# Fitting a helical minibinder to a Rieske protein surface

How can a small helical protein cover exposed nonpolar side chains while also satisfying the acidic groups and backbone atoms around them? That is the problem posed by this site on a Rieske domain-containing protein from Brevibacillus.

The target sequence is: MEGQFRMEHLVCERSRLVERKPVFVNVEGMDVGVVLIKDQVHAVENSCPHAEGPVCLGDVSNRVRMKLDENKLNRGEYASPDEVNIVCPWHGLEFDIASGVCTADSRFKLHKLAAIERDGKIYISL

The starting binder, 65 residues long, is: QSLLQRYFDYFQQMFENGGNLSEKVKKHPSQRRIMEEVIKRNGADPDLSEEDRKTLEKLRKILEQ

Predicted starting complex, target first:
């Protein structure tokens, strides 16, 4: 009758991670993509909320935003240095990796998991 | 690396322990659905590279068994 504490699952050594190149693991039956972005490890269920496509196989890129002047006229584009998207390869929905939220439709959100780096290894807490 | 090759590497990673990928994919509905969609999308693409055409043929064979 002991209570169960939340478990950390060892998934891979940090040395397997290459910037913006995901590694895929199965954690308790869940397909998880693990990706290193600007020295932070992100873990995401590899299932797009739109149609269950393998979102983590998509491109990882900085978000492109429009420059607007004070009159709301388009003055070009810039790549945001702090906003990184992952783009589902099935229908092109773009998700902010930090929040998991689809940039075009906030009803869609990735299932993000807690990723922990300790002693050169990556763990996931479910 | 093309998107199709990324799919193939993903399937190999997920099912690496078996030379019988066909049976494993068939017993995993979400992975089977993904593979079927990949084959459908790429089968309609007239501009596939030779490498991607070979990869597509490998995926078809996995599902045909």

All structures and outcomes here are computed predictions, with no experimental measurement behind them. Each round mutates the template, meaning the best design so far, and is judged against it. Mutations carry forward only when a variant becomes the new template.

At the start, the binder's helix 1 sets Arg6 against target Asp59, Tyr7 against target Pro54 and Leu57, and Tyr10 and Gln13 against target Phe24. Helix 3 lies beside target Trp90.

## Helix 3 and target Trp90

Round 1 changes histidine 28 to asparagine and arginine 41 to glutamate, and the model reports essentially unaltered binding. Binder Arg41 rests on target Trp90 and hydrogen-bonds to its backbone, while glutamate makes no lasting contact. Position 28 has no steady partner in either form. The arginine's contacts therefore seem dispensable in this pose.

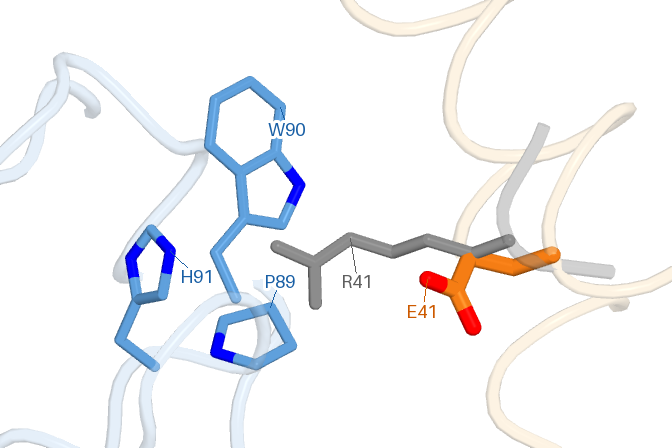
Arginine 41 to glutamate, with the old side chain in gray, the new one in orange, and target Pro89, Trp90 and His91 in blue. Only one of the repeated predictions is pictured each time, with dashes for its possible hydrogen bonds; the text goes by what most predictions agree on, which may be fewer bonds.

In round 2, glutamine 13 to tyrosine and arginine 33 to tryptophan are predicted to leave binding about as it is. Like the glutamine, Tyr13 touches target Phe24, but it hydrogen-bonds to target Asp31 and the backbone of Val25 and Asn26. Binder position 33 loses its salt bridge to target Glu52 and its contact with Trp90. The pose shifts, and gains and losses may cancel.

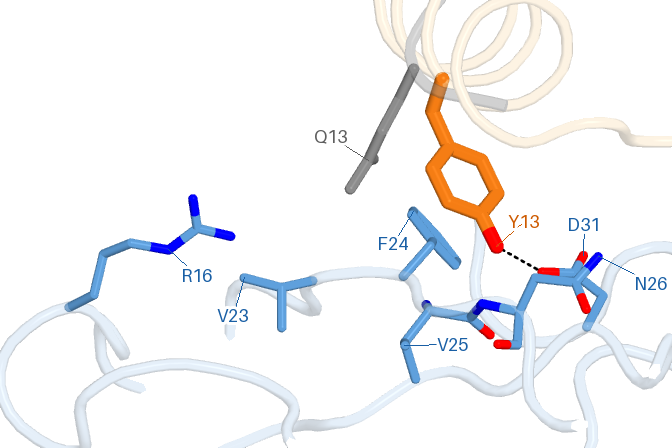
Glutamine 13 to tyrosine, with target Phe24, Val25, Asn26 and Asp31.

Round 3 combines glutamine 31 to isoleucine, isoleucine 34 to valine and glutamate 37 to proline, and the computed effect on binding is unfavorable. In the template, Ile34 and Glu37 lean on target Trp90, while Gln31 only grazes target Asp31. The variant cannot be placed reliably. Proline, which lacks a backbone amide hydrogen, may disrupt helix 3, and valine offers less packing surface.

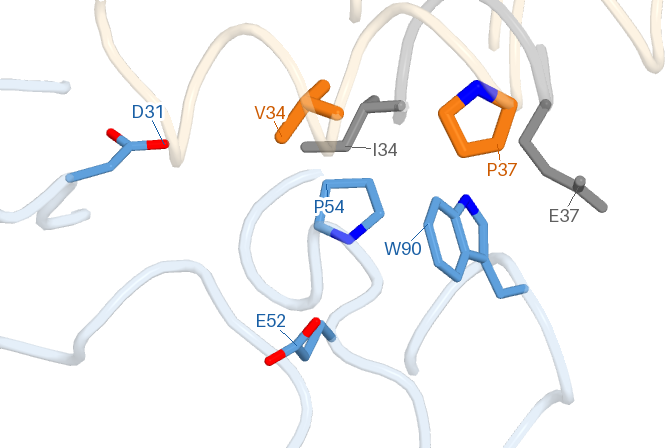
Isoleucine 34 to valine and glutamate 37 to proline, with target Glu52, Pro54 and Trp90.

## Helix 1 and target Leu57

Round 4, with arginine 6 to alanine and tyrosine 10 to valine, is expected to give a much weaker binder. Binder Arg6 pairs with target Asp59 and hydrogen-bonds to the Leu57 backbone. Binder Tyr10 covers target Phe24 and Leu57 and hydrogen-bonds to Asp31. No dependable complex emerges, plausibly because short nonpolar side chains supply neither the reach nor the polar groups.

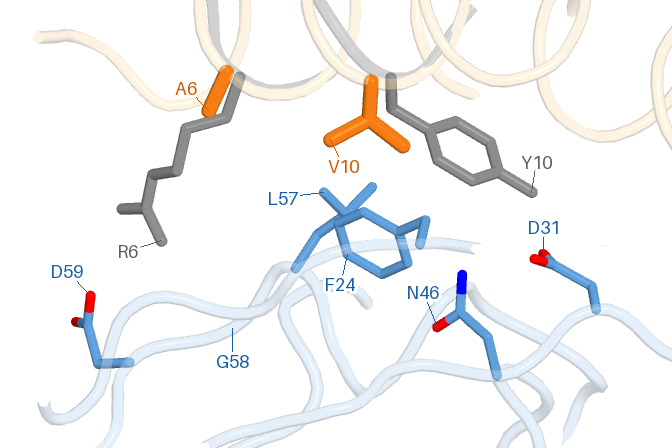
Tyrosine 10 to valine and arginine 6 to alanine, overlaid on the template's pose, with target Phe24, Asp31, Leu57 and Asp59.

For round 5, tyrosine 10 to tryptophan and arginine 41 to methionine, the model reports impaired binding. The binder's placement becomes uncertain. Since round 1 tolerates losing binder Arg41, suspicion falls on position 10. Tryptophan is aromatic but bulkier, and it has no hydroxyl to offer target Asp31.

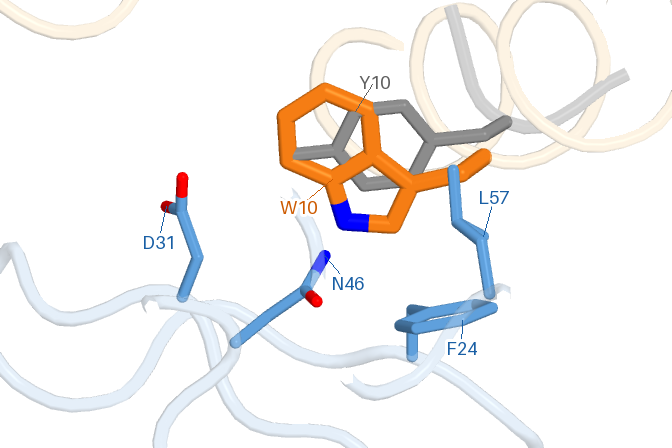
Tyrosine 10 to tryptophan, with target Phe24, Asp31, Asn46 and Leu57.

## Behind the contact face

In round 6, asparagine 42 to lysine and leucine 59 to methionine are predicted to strengthen binding greatly. Neither position steadily touches the target before or after, so their own contacts do not explain the result. The pose shifts, however. Binder Asn17 now meets target Phe24 and Val25, and binder Lys24 meets target Asp31, while binder Arg33, Ile34 and Glu37 lose contacts. This variant becomes the template.

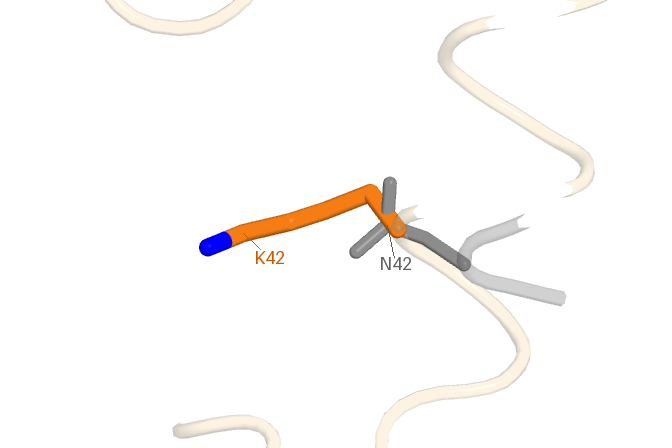
Asparagine 42 to lysine, with the old binder overlaid on the new pose and no target residue near enough to draw.

## Around target Glu52, Pro54 and Trp90

Round 7 pairs tyrosine 7 to isoleucine with serine 30 to isoleucine, and the computed effect on binding is favorable. Position 7 gives up target Pro54, Leu57 and a hydrogen bond to Trp90, and instead lies against that tryptophan. Binder Ile30 keeps serine's contact with target Trp90 and adds His91. As the pose moves, binder Phe11 also reaches the tryptophan, although binder Arg6 loses its salt bridge. Better nonpolar cover of the ring may be the reason. Both mutations enter the template.

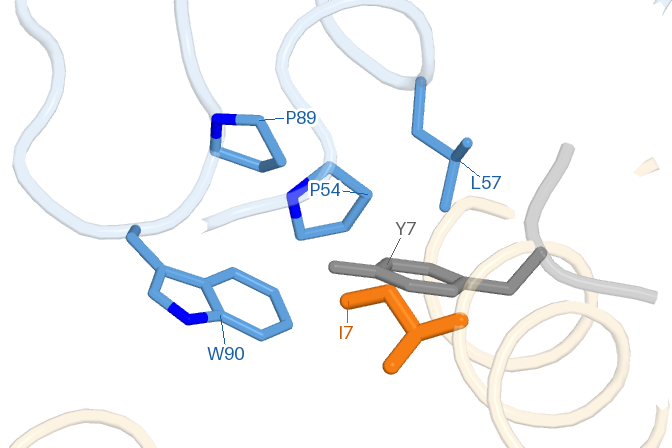
Tyrosine 7 to isoleucine, with target Pro54, Leu57, Pro89 and Trp90.

Round 8 brings lysine 27 to arginine and glutamine 31 to isoleucine, which are expected to leave a far weaker binder. The template's Lys27 forms a salt bridge with target Glu52, and its Gln31 hydrogen-bonds to target Trp90. The variant finds no convincing placement. Isoleucine cannot make that hydrogen bond, and arginine presents its charge in a different shape, so either could matter here.

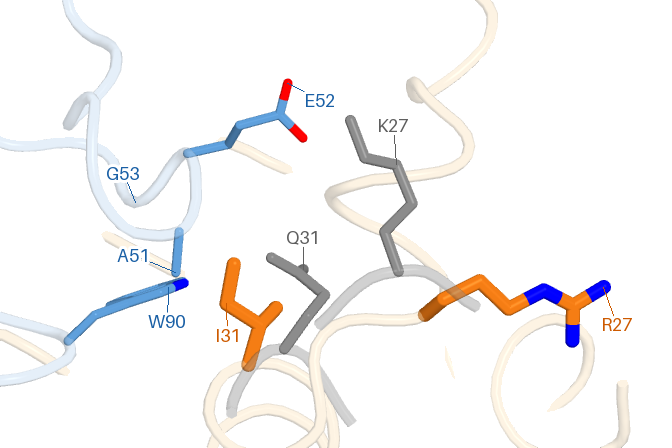
Glutamine 31 to isoleucine and lysine 27 to arginine, overlaid on the template's pose, with target Glu52 and Trp90.

For round 9, isoleucine 7 to tyrosine, isoleucine 30 to methionine and isoleucine 34 to histidine, the model reports severely impaired binding. Tyr7 recovers its original contacts, Met30 leaves target Trp90 and His91 for Glu52, and His34 stays on target Trp90 while adding Pro54 and the Glu52 backbone. In the shifted pose, binder Lys27 loses its salt bridge. That loss, or poorer nonpolar cover of the tryptophan, may outweigh the new hydrogen bonds.

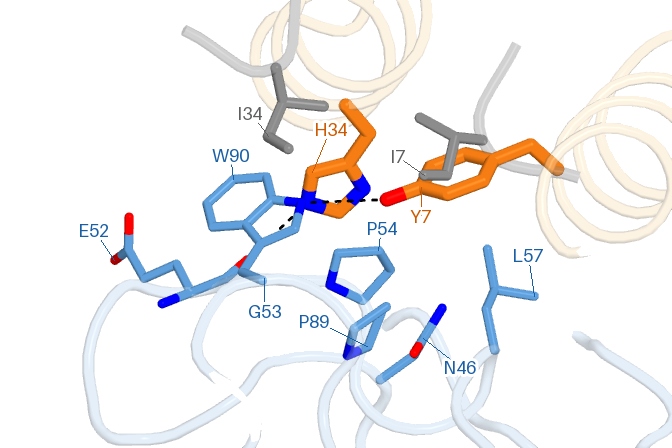
Isoleucine 7 to tyrosine and isoleucine 34 to histidine, with target Glu52, Pro54, Leu57 and Trp90.

In round 10, isoleucine 7 to tyrosine, glutamine 31 to isoleucine and aspartate 47 to asparagine are predicted to strengthen binding. Tyr7 again covers target Pro54 and Leu57 and hydrogen-bonds to Trp90. Binder Ile31 replaces a hydrogen bond to that tryptophan with packing, and position 47 stays out of contact. The pose adjusts, reuniting binder Arg6 with target Asp59 and binder Tyr10 with target Phe24 and Asp31.

All three mutations enter the template. Tyr7 and Ile31 each appear in earlier losing variants, so their value may depend on their neighbors, such as the Ile30 retained here.

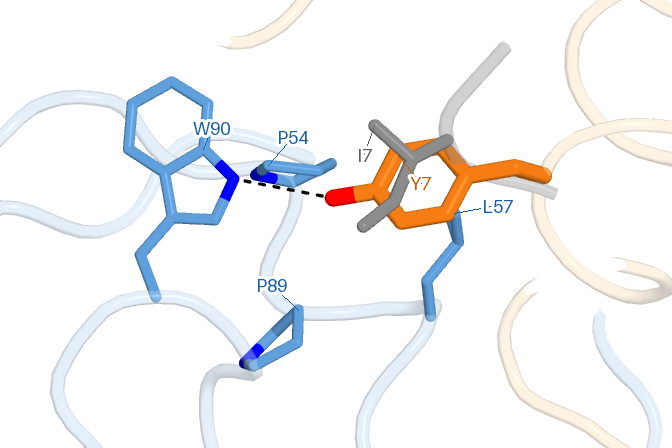
Isoleucine 7 to tyrosine, with target Pro54, Leu57, Pro89 and Trp90.

## The helix 1 tyrosines and the adjoining loop

Round 11 joins tyrosine 10 to glutamine with asparagine 17 to methionine, and the computed effect on binding is strongly unfavorable. Glutamine removes the ring that spans target Phe24 and Leu57. Methionine removes the amide with which binder Asn17 can hydrogen-bond to the target's Phe24 backbone. No trustworthy pose remains, and either loss could be responsible.

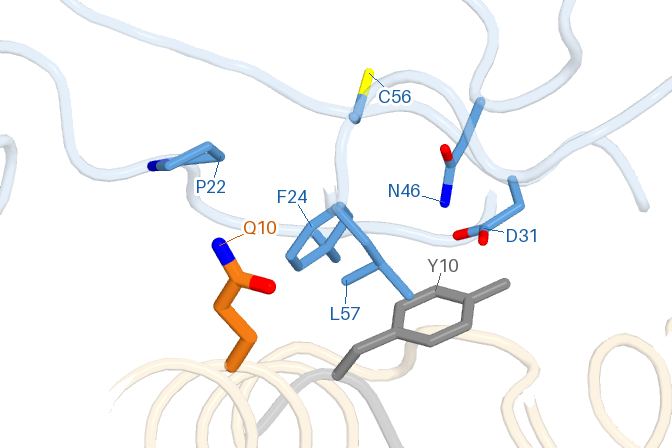
Tyrosine 10 to glutamine, with target Phe24, Asp31 and Leu57.

Round 12, with tyrosine 7 to phenylalanine, glycine 18 to serine and isoleucine 30 to glutamate, is expected to yield a much weaker binder. Phe7 still covers target Pro54 and Leu57 but loses the hydrogen bond to Trp90. Binder Ser18 preserves the backbone bond to target Asn26, and binder Glu30 still touches target Trp90. The missing hydroxyl is one possible cause, and a negative charge in the neighborhood of target Glu52 is another.

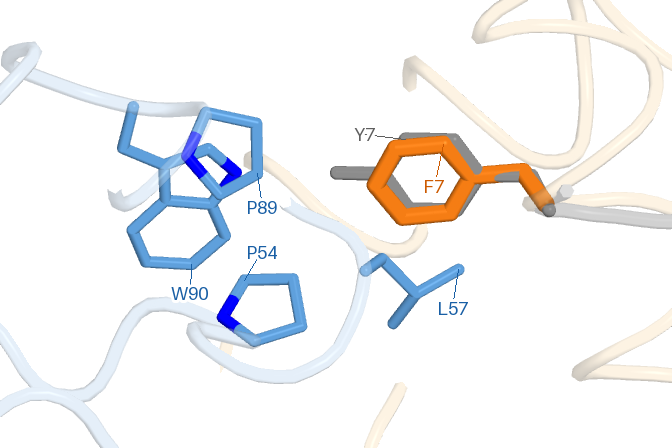
Tyrosine 7 to phenylalanine, with target Pro54, Leu57, Pro89 and Trp90.

For round 13, tyrosine 10 to leucine and lysine 24 to glutamate, the model reports greatly impaired binding. Both original residues engage target Asp31, Tyr10 through a hydrogen bond and Lys24 through a salt bridge. Leucine cannot donate that bond, and glutamate would put like charges together, which may be why the variant has no well-defined placement.

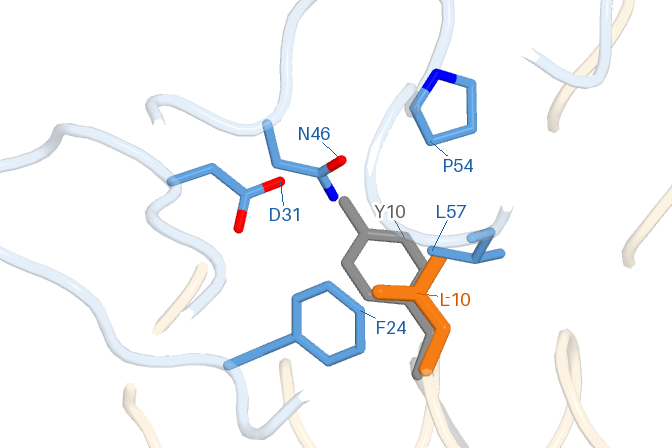
Tyrosine 10 to leucine, overlaid on the template's pose, with target Phe24, Asp31 and Leu57.

In round 14, glycine 19 to glutamine and lysine 27 to arginine are predicted to weaken binding sharply. Gln19 presses against target Asn26, which glycine only brushes, but binder Gly18 loses its backbone bond to that residue and binder Asn17 leaves target Val25. The loop may need glycine's flexibility. Arg27 keeps the salt bridge to target Glu52, though its presence in round 8 means it also remains a suspect.

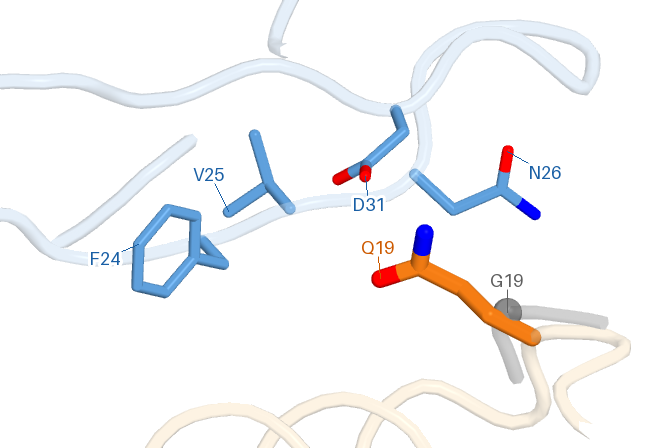
Glycine 19 to glutamine, with target Phe24, Val25, Asn26 and Asp31.

Round 15 combines tyrosine 7 to lysine, tyrosine 10 to leucine and glutamine 13 to isoleucine, and the computed effect on binding is very unfavorable. Both rings over target Leu57 disappear, along with the groups that hydrogen-bond to target Trp90, Asp31 and the Phe24 backbone. The complex is no longer reliably predicted, probably because helix 1 loses packing and polar anchors together.

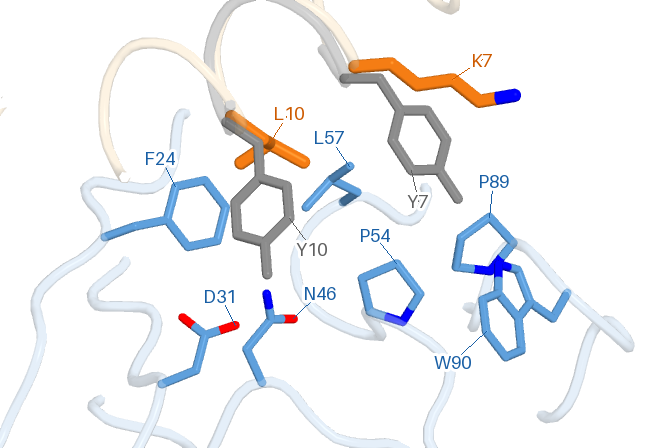
Tyrosine 10 to leucine and tyrosine 7 to lysine, overlaid on the template's pose, with target Phe24, Asp31, Leu57 and Trp90.

## The flanks at target Asp59 and Trp90

Round 16 introduces arginine 6 to lysine, tyrosine 7 to lysine and methionine 14 to isoleucine, which are expected to leave a far weaker binder. Its pose is uncertain. Lys6 keeps the charge but lacks arginine's branched head, well suited to bridging target Asp59 and the Leu57 backbone. Lys7 would bring a charge onto nonpolar target Pro54 and Leu57. Binder Met14 only skims target Asp31, so its contacts explain little.

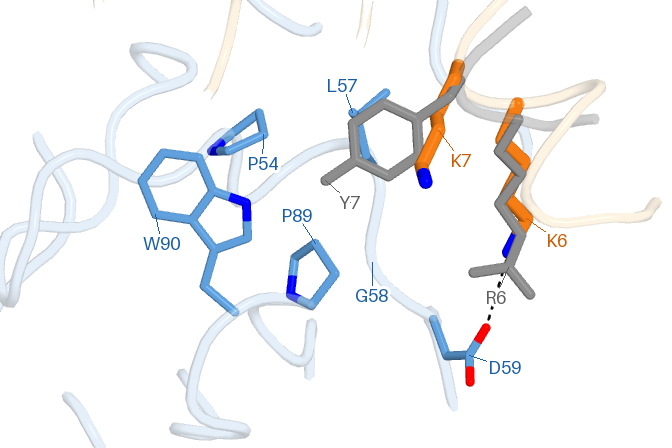
Arginine 6 to lysine and tyrosine 7 to lysine, with target Pro54, Leu57, Asp59 and Trp90.

For round 17, isoleucine 30 to lysine and glutamate 64 to alanine, the model reports roughly unchanged binding, and the template stands. Lys30 lies on target Trp90 as isoleucine does, and position 64 has no steady contact either way. Lysine's long hydrocarbon stem and positive tip can both suit an aromatic ring, which may explain the tolerance.

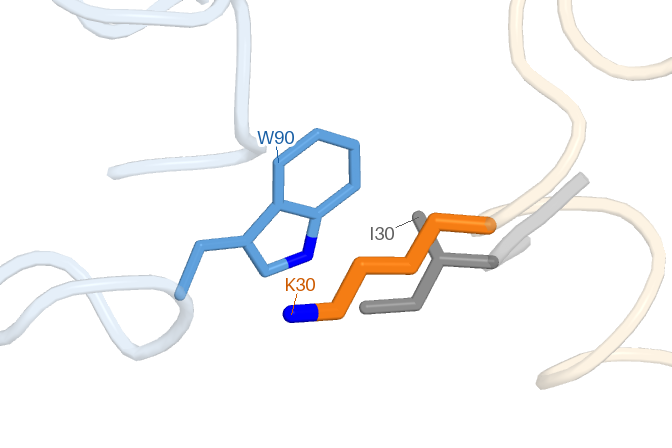
Isoleucine 30 to lysine, with target Trp90.

In round 18, arginine 6 to phenylalanine and methionine 14 to lysine are predicted to weaken binding greatly. No credible pose is found. Phenylalanine can reproduce neither the salt bridge to target Asp59 nor the hydrogen bond to the Leu57 backbone. As in round 16, replacing binder Met14 could also disturb the binder's own packing.

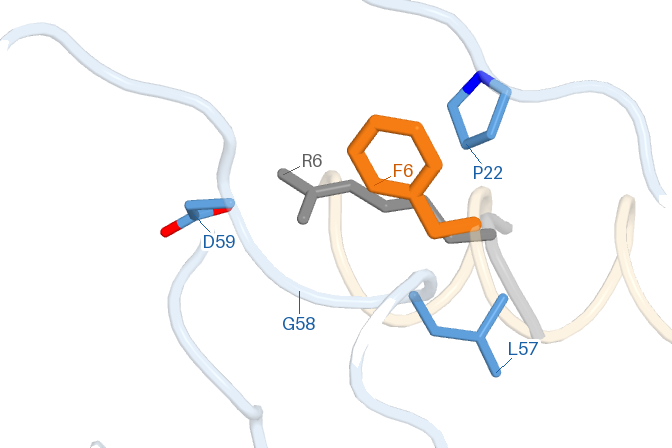
Arginine 6 to phenylalanine, with target Pro22, Leu57, Gly58 and Asp59.

## The whole interface

The best design is the round 10 template, with a confidently modelled interface and far better predicted binding than the start. It carries serine 30 to isoleucine, glutamine 31 to isoleucine, asparagine 42 to lysine, aspartate 47 to asparagine and leucine 59 to methionine.

Its sequence is: QSLLQRYFDYFQQMFENGGNLSEKVKKHPIIRRIMEEVIKRKGADPNLSEEDRKTLEKMRKILEQ

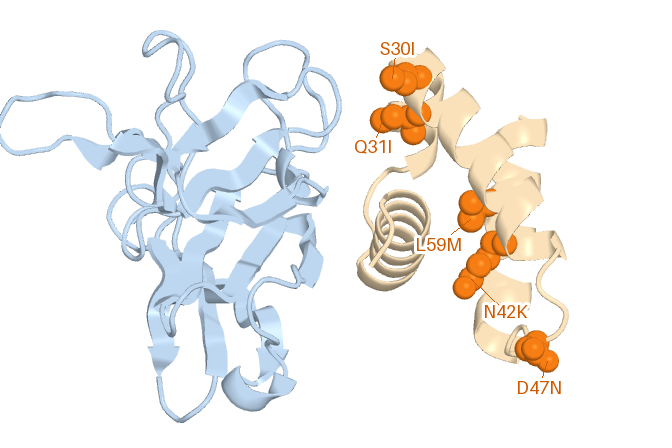
The final complex, with the target in pale blue, the binder in pale orange, and side chains that differ from the start as orange spheres.

The predictions favor a helix 1 whose side chains both pack and hydrogen-bond: arginine at position 6 for target Leu57 and Asp59, tyrosine at 7 for target Pro54, Leu57 and Trp90, and tyrosine at 10 for target Phe24, Asp31 and Leu57. Isoleucine at 7 also serves, in a shifted pose with binder Ile30. Amides at 13 and 17 meet the target's Phe24 backbone, and the glycine loop at 18 and 19 sits beside target Asn26.

Around this core, they favor lysines at 24 and 27 facing target Asp31 and Glu52, with binder Leu3 on target Pro89 and binder His28, Ile30 and Ile31 around target Trp90. Lysine is tolerated at 30. Binder Lys42 and Met59 are favored as a pair despite making no steady target contact.

The predictions disfavor variants that replace binder Arg6 or Tyr10, or that put lysine or phenylalanine at 7, glutamate at 24 or 30, arginine at 27, larger residues in the glycine loop, or proline in helix 3. Each of these cautions is an inference from mutations made in groups.